# A nanobody interface on UPF0102 protein NCTC13150_00934

The binder covers a surface of the *Urinicoccus* UPF0102 protein NCTC13150_00934 made of a strand edge, neighbouring loops and a patch of hydrophobic side chains. All structures and outcomes here are model predictions, plausible but untested by experiment.

Target sequence: MNHISFGARGEEIAANYLSNLGYKILRRNYKNSIGELDIIALDGITLVVVEVKTRKNDRYGHAFEAVHESKQRKIKDTTLLFLQEEGNRFLECRFDVIEVYPYREKQCNHFIDAFW

Starting nanobody: QVQLVESGGGLVQAGGSLRLSCTASGYDISDFILAWYRQAPGKERELVAAISDSGSARYADSVKGRFTISRDNTKNTVSLQMDSLKPEDTAVYYCNAQLFEEYTGDVEEFWGQGTQVTVSS

Modelled complex:
Amino acid sequence: MNHISFGARGEEIAANYLSNLGYKILRRNYKNSIGELDIIALDGITLVVVEVKTRKNDRYGHAFEAVHESKQRKIKDTTLLFLQEEGNRFLECRFDVIEVYPYREKQCNHFIDAFW
Amino acid sequence: QVQLVESGGGLVQAGGSLRLSCTASGYDISDFILAWYRQAPGKERELVAAISDSGSARYADSVKGRFTISRDNTKNTVSLQMDSLKPEDTAVYYCNAQLFEEYTGDVEEFWGQGTQVTVSS
Repeated sequence: MNHISFGARGEEIAANYLSNLGYKILRRNYKNSIGELDIIALDGITLVVVEVKTRKNDRYGHAFEAVHESKQRKIKDTTLLFLQEEGNRFLECRFDVIEVYPYREKQCNHFIDAFW
Repeated sequence: QVQLVESGGGLVQAGGSLRLSCTASGYDISDFILAWYRQAPGKERELVAAISDSGSARYADSVKGRFTISRDNTKNTVSLQMDSLKPEDTAVYYCNAQLFEEYTGDVEEFWGQGTQVTVSS
């Protein structure tokens, strides 16, 4: 397959956005026995789990869509197992959402601390 | 032969202060996250304080407001200023340096041998 999927392009854009802000990307598409996390990054020494939502054709000014409660719970549980496996080396963890609009000039809307 | 060497431990009365220092030899730790961990008898080792390569610091709740982590990259050193010490702070304190590899999340990690801090009541 010589094409990148729409979601994979969105995650790449989000990862680049975070790197340009100074975050260090630790993992993409992390998976364990509980679930999946789109991006795991460090903002300094804060662990940041980022859910990426990619939009194809969206009107300017679209409102933020919350991550559904069941998905929030899955992300949190997946993250808790990740933290245990890492030996509790992180003092702080945060959950962000990035909405990616690949065809806009401003491609990323970053919602810090979007849920917990 | 890369080594982290702690100094500054000892015996102090409750309410007192100590300053721990850790120097890396044969190794530049400027890009590393630096940390202090501690382990009391019969307890698991716990992260006490960490400081990023850019100087952003975070602390365990049990020491927040009493301990200050700092780094001096020109001296290849990380320090922990410990004020208002309590008997509960009694532990072996370990210097730690970590560098995370992007995309794998693998960690390059070095530990000191530890320095004892004893706080008497």

Numbering runs sequentially along each chain, without an antibody scheme. Mutated residues always belong to the binder. Each candidate is built from and compared with the parent, the best design so far.

## The hydrophobic patch and strand edge

F100→M alters a CDR3 residue that rests against target L26, L42, R89 and F90 and forms a backbone hydrogen bond to K24. The predicted effect on binding is to reduce it. Methionine keeps every contact except L42, which suggests that a slim chain covers this patch less well than a ring.

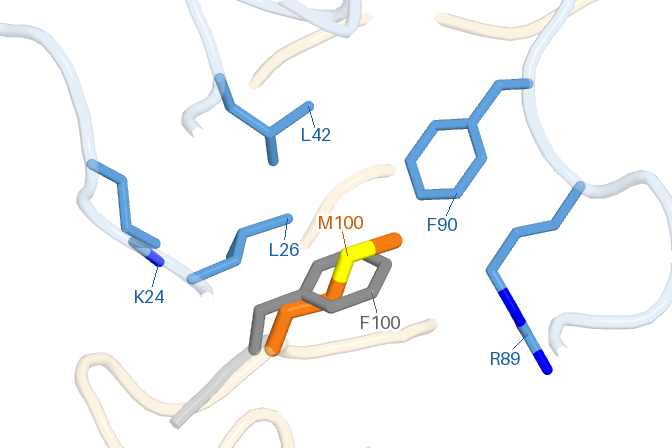
F100→M beside target K24, L26, L42, R89 and F90, with the old side chain gray, the new one orange and the target's residues blue. Dashes in these pictures mark polar contacts in a single prediction; a bond that most other predictions lack is treated as absent in the text.

S56→R replaces a CDR2 serine that grazes target I45. Introducing it sharply lowers predicted affinity, and the model cannot place the binder reliably. One possible cause is crowding or repulsion between the new arginine and the binder's nearby R58.

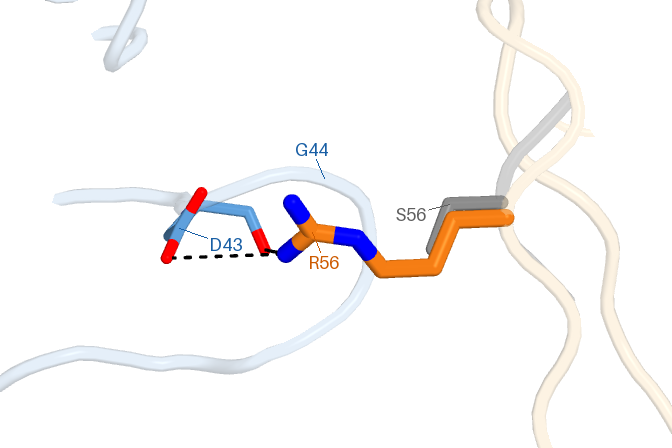
S56→R near target D43 and G44.

F100→Q with G105→W changes both the ring on the patch and a CDR3 glycine whose backbone bonds to that of target L26. Following these mutations, modelled binding is greatly reduced, with no dependable bound structure. A polar group on the patch or new bulk at the strand edge could each be responsible.

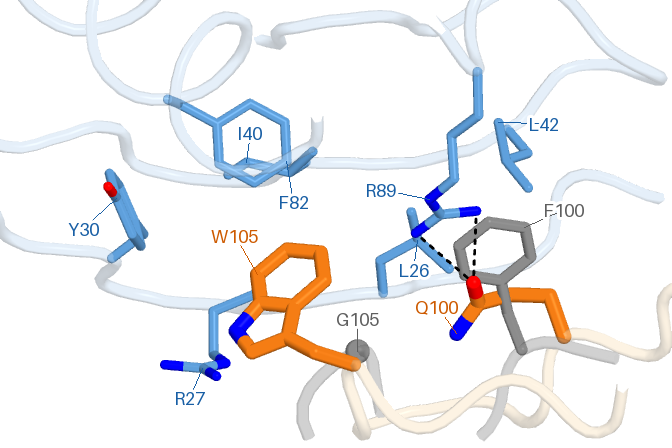
F100→Q and G105→W among target L26, R27, L42, F82 and R89.

Y103→V replaces a CDR3 tyrosine that lies against target I25 and R28 and makes backbone bonds with I25 and L26. The change is predicted to hurt binding. Only the backbone bond to I25 survives, probably because valine is too short to supply the ring's packing.

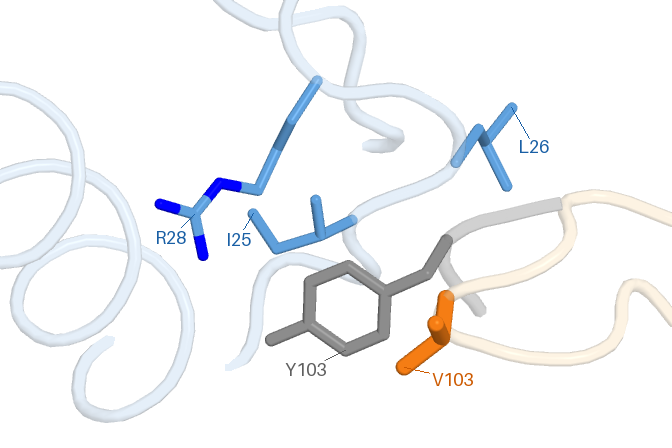
Y103→V beside target I25, L26 and R28.

## The two flanks of the patch

R58→S and E102→N come together. In CDR2, R58 contacts target I45 and forms a salt bridge with E92, while E102 in CDR3 leans on K24. The pair improves predicted binding and becomes the parent.

S58 gives up the salt bridge but lies against target I45, L91 and E92. N102 keeps the K24 contact and hydrogen bonds to S19 and the I25 backbone, as an amide is well suited to do. These gains may outweigh the lost backbone bonds from F100 to K24 and Y103 to L26, though neither mutation is tested alone.

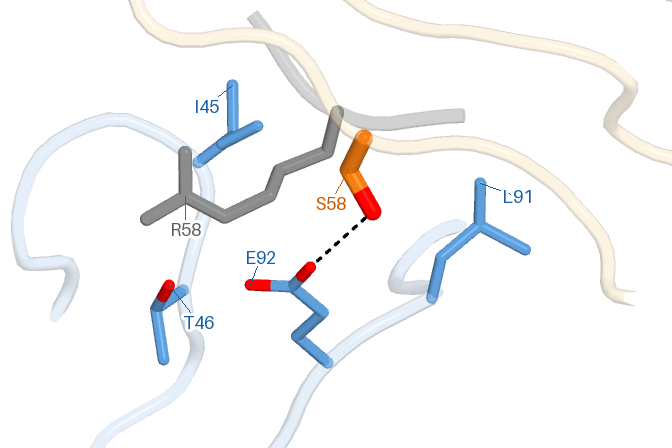
R58→S near target I45, T46, L91 and E92.

F100→P with N102→E removes the ring from the patch and the amide that bonds to target S19 and I25. Introducing both causes a large drop in predicted affinity, and no reliable complex emerges. Proline offers little surface and constrains the loop, while glutamate cannot donate a hydrogen bond, so both may contribute.

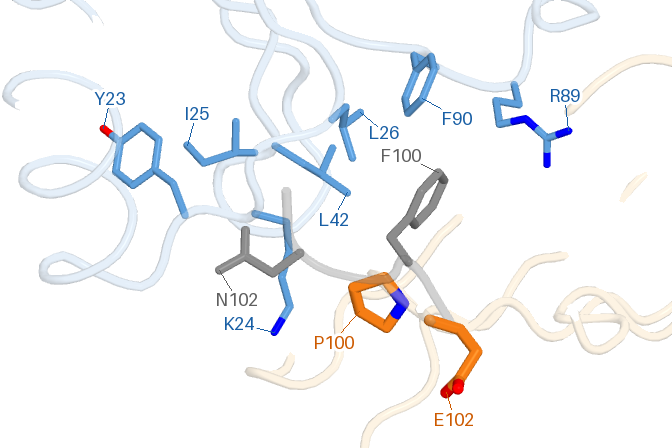
F100→P and N102→E laid onto the parent's pose, near target K24, I25, L26, L42 and F90.

I33→S shortens a CDR1 side chain nestled against target I45. Following the mutation, computed binding is reduced. Serine only brushes I45, so lost hydrophobic contact is a likely cost.

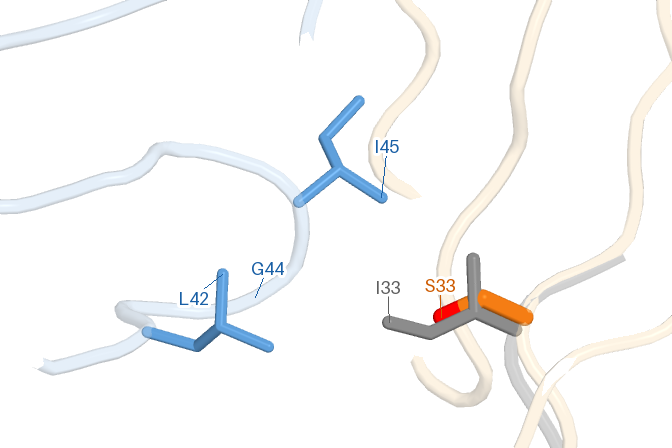
I33→S beside target L42, G44 and I45.

I51→N is paired with Y103→L. CDR2's I51 hardly reaches target I45, whereas Y103 in this parent hydrogen bonds to N16, rests on S19 and I25, and pairs with the I25 backbone. The combination is expected to hurt binding. N51 stays peripheral, and L103 holds on to I25 but loses N16 and S19. That fits a role for tyrosine's length and hydroxyl, although N51 could also disturb the nanobody itself.

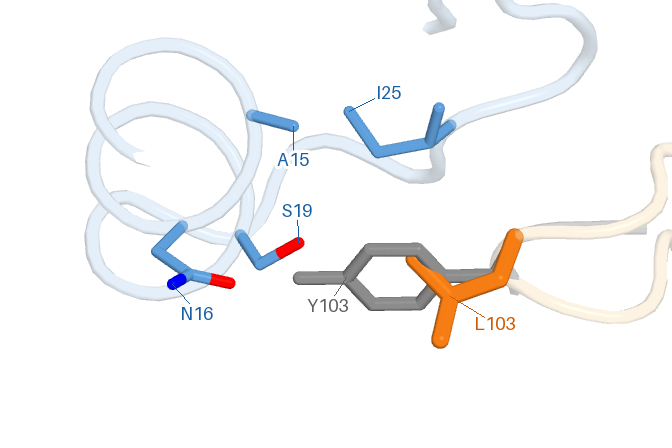
Y103→L near target A15, N16, S19 and I25.

Y59→F removes the hydroxyl from a CDR2 residue in marginal contact with target L91. It does essentially nothing to predicted binding, and the parent stays. Phenylalanine is equally marginal, suggesting that the hydroxyl matters little here.

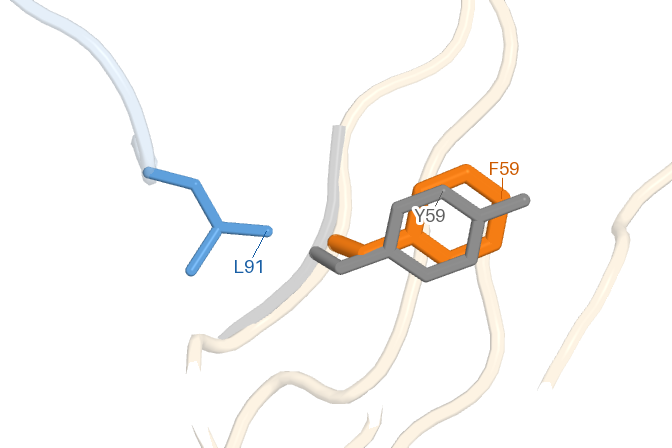
Y59→F near target L91.

N102→E with T104→I replaces the amide that engages target S19, K24 and I25, along with a CDR3 threonine that skims I25, L26 and R27. Introducing the pair decreases predicted affinity. E102 touches I25 without either hydrogen bond, and I104 finds no lasting contact. The missing bonds are a plausible cause, but the two effects cannot be separated.

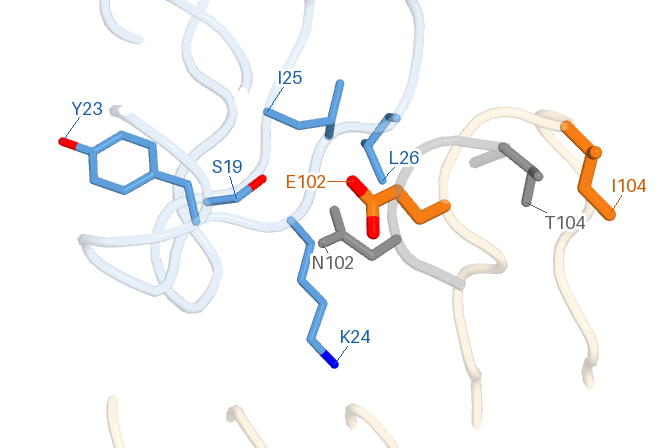
N102→E and T104→I along target S19, K24, I25 and L26.

## Around the target's G44–I45 loop

I33→T and S56→G alter two neighbours of target I45, the first in close contact and the second in slight contact. Following both, modelled binding is about the same, and neither is kept. Both new residues only graze I45, while F100 regains its backbone bond to K24 and G105 loses its bond to L26. Threonine's branched shape may stand in for isoleucine better than serine does, though the second mutation clouds the comparison.

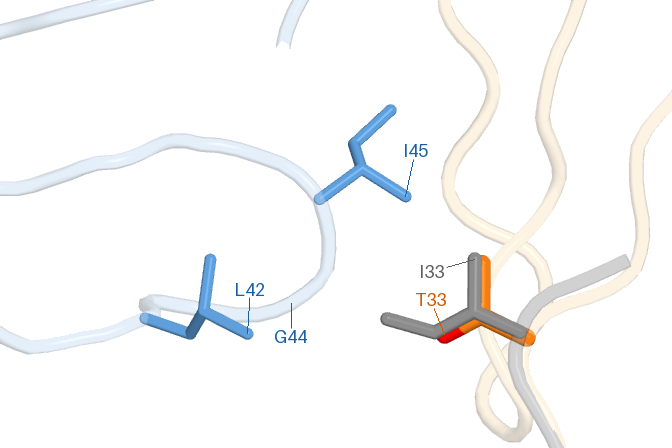
I33→T beside target L42, G44 and I45.

I33→Y with T104→F puts rings in place of the isoleucine against target I45 and the threonine skimming the strand edge. The change is predicted to hurt binding badly. Y33 reaches K24, L42, G44 and I45 and bonds to the G44 backbone, and binder A50, S52 and S56 close in on I45. However, F104 only brushes L26, F100 loses R89, and Y103 loses its backbone bond to I25. The added bulk may shift the binder, trading important CDR3 contacts for less useful ones.

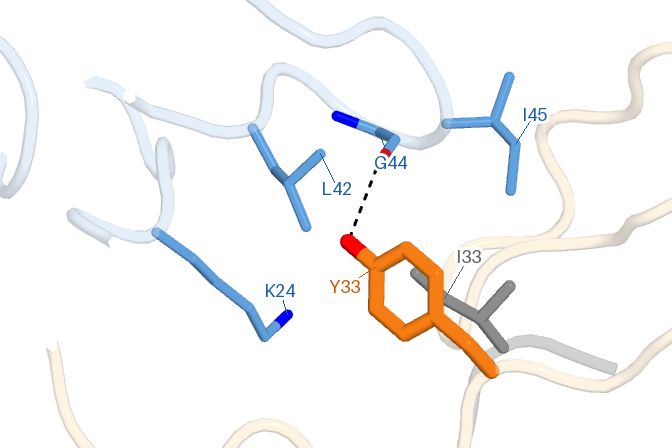
I33→Y among target K24, L42, G44 and I45.

## CDR3 and the surface around target R89

F100→A strips the ring from its seat on target L26, L42, R89 and F90. The effect on computed binding is a severe reduction, with no trustworthy placement of the binder. Since this mutation stands alone, it strongly suggests that the side chain anchors the interface.

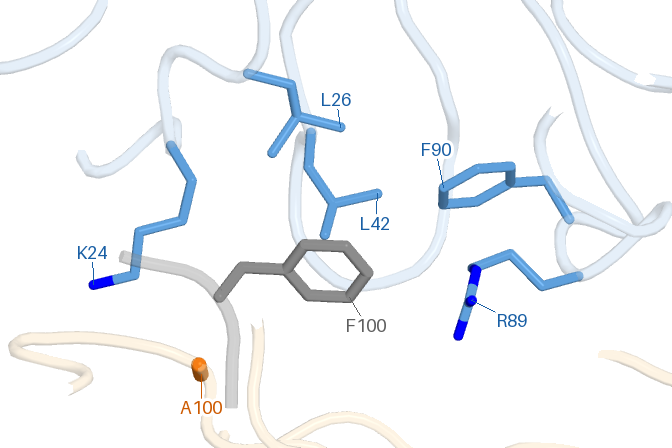
F100→A laid onto the parent's pose, with target K24, L26, L42, R89 and F90.

F100→W enlarges the ring on those same four target residues. Introducing it increases predicted affinity, and this candidate becomes the parent. Tryptophan keeps all four contacts and restores the backbone bond to K24, although the bonds from binder Q98 to R89 and G105 to L26 disappear. The broader ring probably covers the patch more fully.

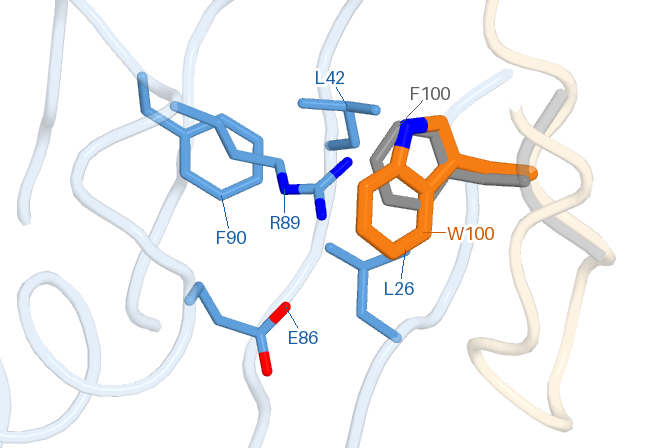
F100→W among target L26, L42, E86, R89 and F90.

S58→Y with N102→I replaces the serine against target L91 and E92 and the amide bonded to S19 and I25. Following these mutations, predicted binding falls steeply, and the model settles on no convincing complex. Tyrosine may crowd its site, and isoleucine's side chain cannot hydrogen bond, so either could be at fault.

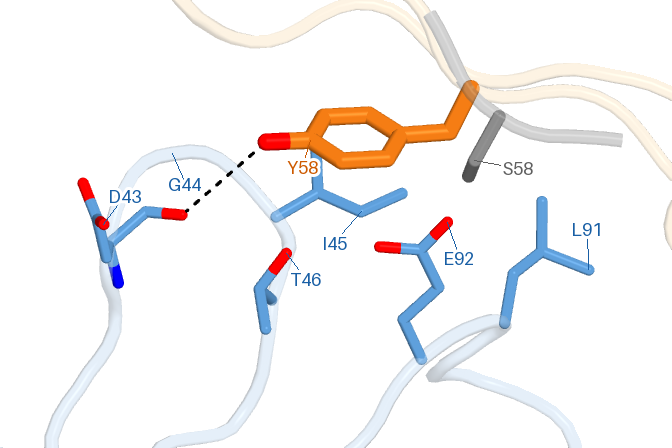
S58→Y near target I45, T46, L91 and E92.

E109→D shortens the CDR3 acid that forms a salt bridge with target R89. The change hurts modelled binding. The bridge persists, and binder Q98 and G105 recover their bonds, but those from W100 to K24, N102 to S19 and Y103 to N16 are lost. Reaching R89 with a shorter chain may pull the loop out of position.

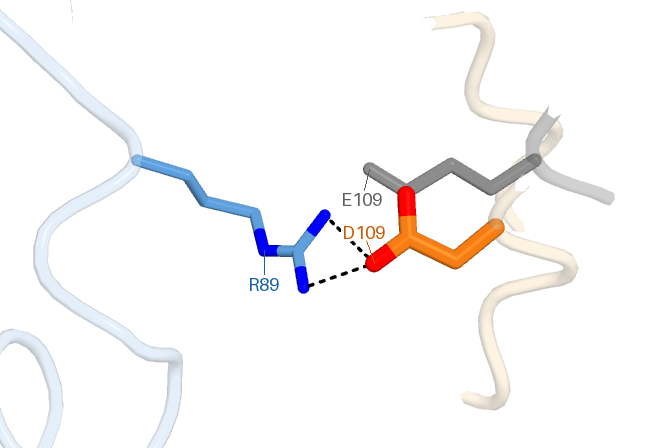
E109→D beside target R89.

## The rim of the interface

G105→S adds a side chain where glycine lightly touches target I25 and L26. Its predicted effect is to reduce binding. Serine only skims L26 and R27, and W100 loses its backbone bond to K24. The loop may need glycine's conformational freedom.

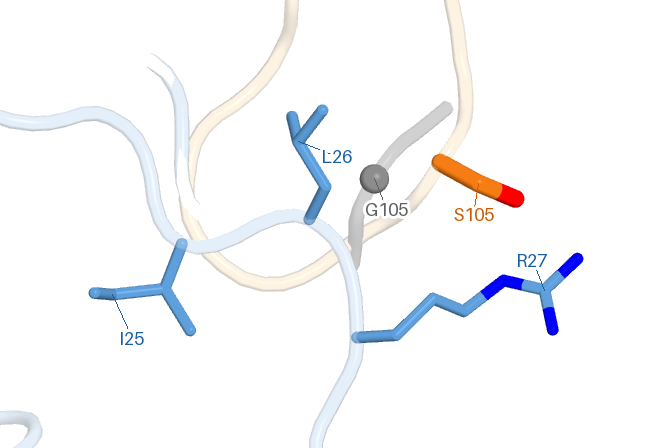
G105→S beside target I25, L26 and R27.

A50→L and S56→R enlarge two CDR2 residues that scarcely reach target I45. Introducing them raises predicted affinity, and both are kept. L50 sits against I45, while R56 hydrogen bonds to T46 and the D43 backbone and forms a salt bridge with E92.

The same arginine fared very poorly in the starting design. A reasonable inference is that replacing R58 leaves room for it and frees E92, but L50 and the CDR3 mutations also differ, so the cause is not isolated.

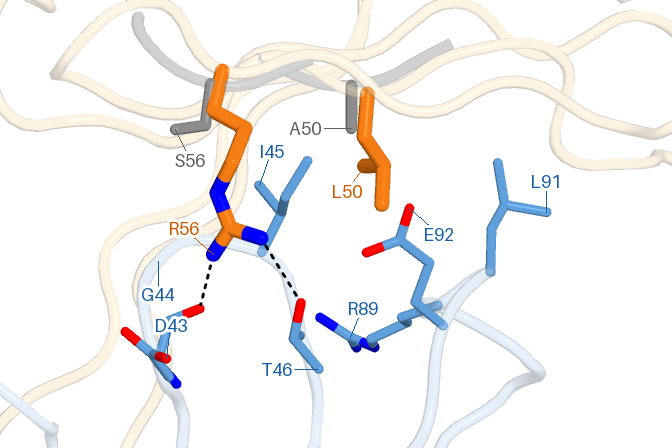
A50→L and S56→R near target D43, I45, T46 and E92.

## What the target favors

The best design carries A50→L, S56→R, R58→S, F100→W and E102→N. It is predicted to bind far better than the start, with a confidently modelled interface.

Final nanobody: QVQLVESGGGLVQAGGSLRLSCTASGYDISDFILAWYRQAPGKERELVALISDSGRASYADSVKGRFTISRDNTKNTVSLQMDSLKPEDTAVYYCNAQLWENYTGDVEEFWGQGTQVTVSS

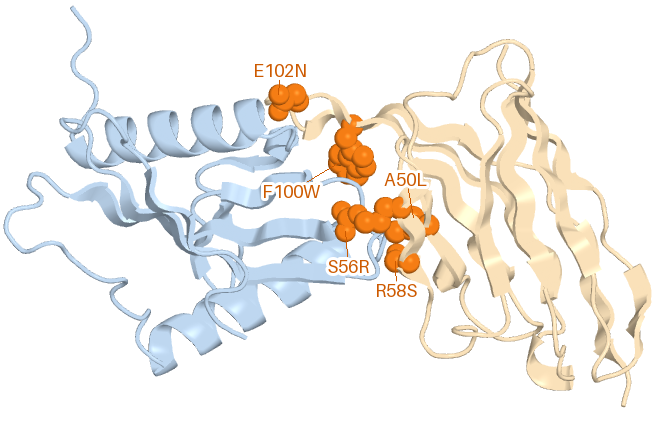
The whole final complex, with the target pale blue, the binder pale orange and the side chains that differ from the start as orange spheres.

The predictions favor a large aromatic residue at binder position 100, ideally tryptophan, covering target L26, L42, R89 and F90. Along the strand edge, they favor N102 and Y103, which bond to the I25 backbone and reach S19 and N16, with glycine at 105. Target R89 is better served by glutamate than aspartate at 109.

Around target I45, the modelled preference is for medium-sized aliphatic residues, I33 and L50, with framework L47 against R89, F90 and L91. Arginine at 56 suits D43, T46 and E92 when accompanied by L50 and a small residue at 58.

The predictions argue against small or nonaromatic residues at 100, serine at 33, and replacing Y103 or G105. Candidates that lose N102 or add bulk at 33, 58 or 104 also fare poorly, although each of those changes is seen only alongside another.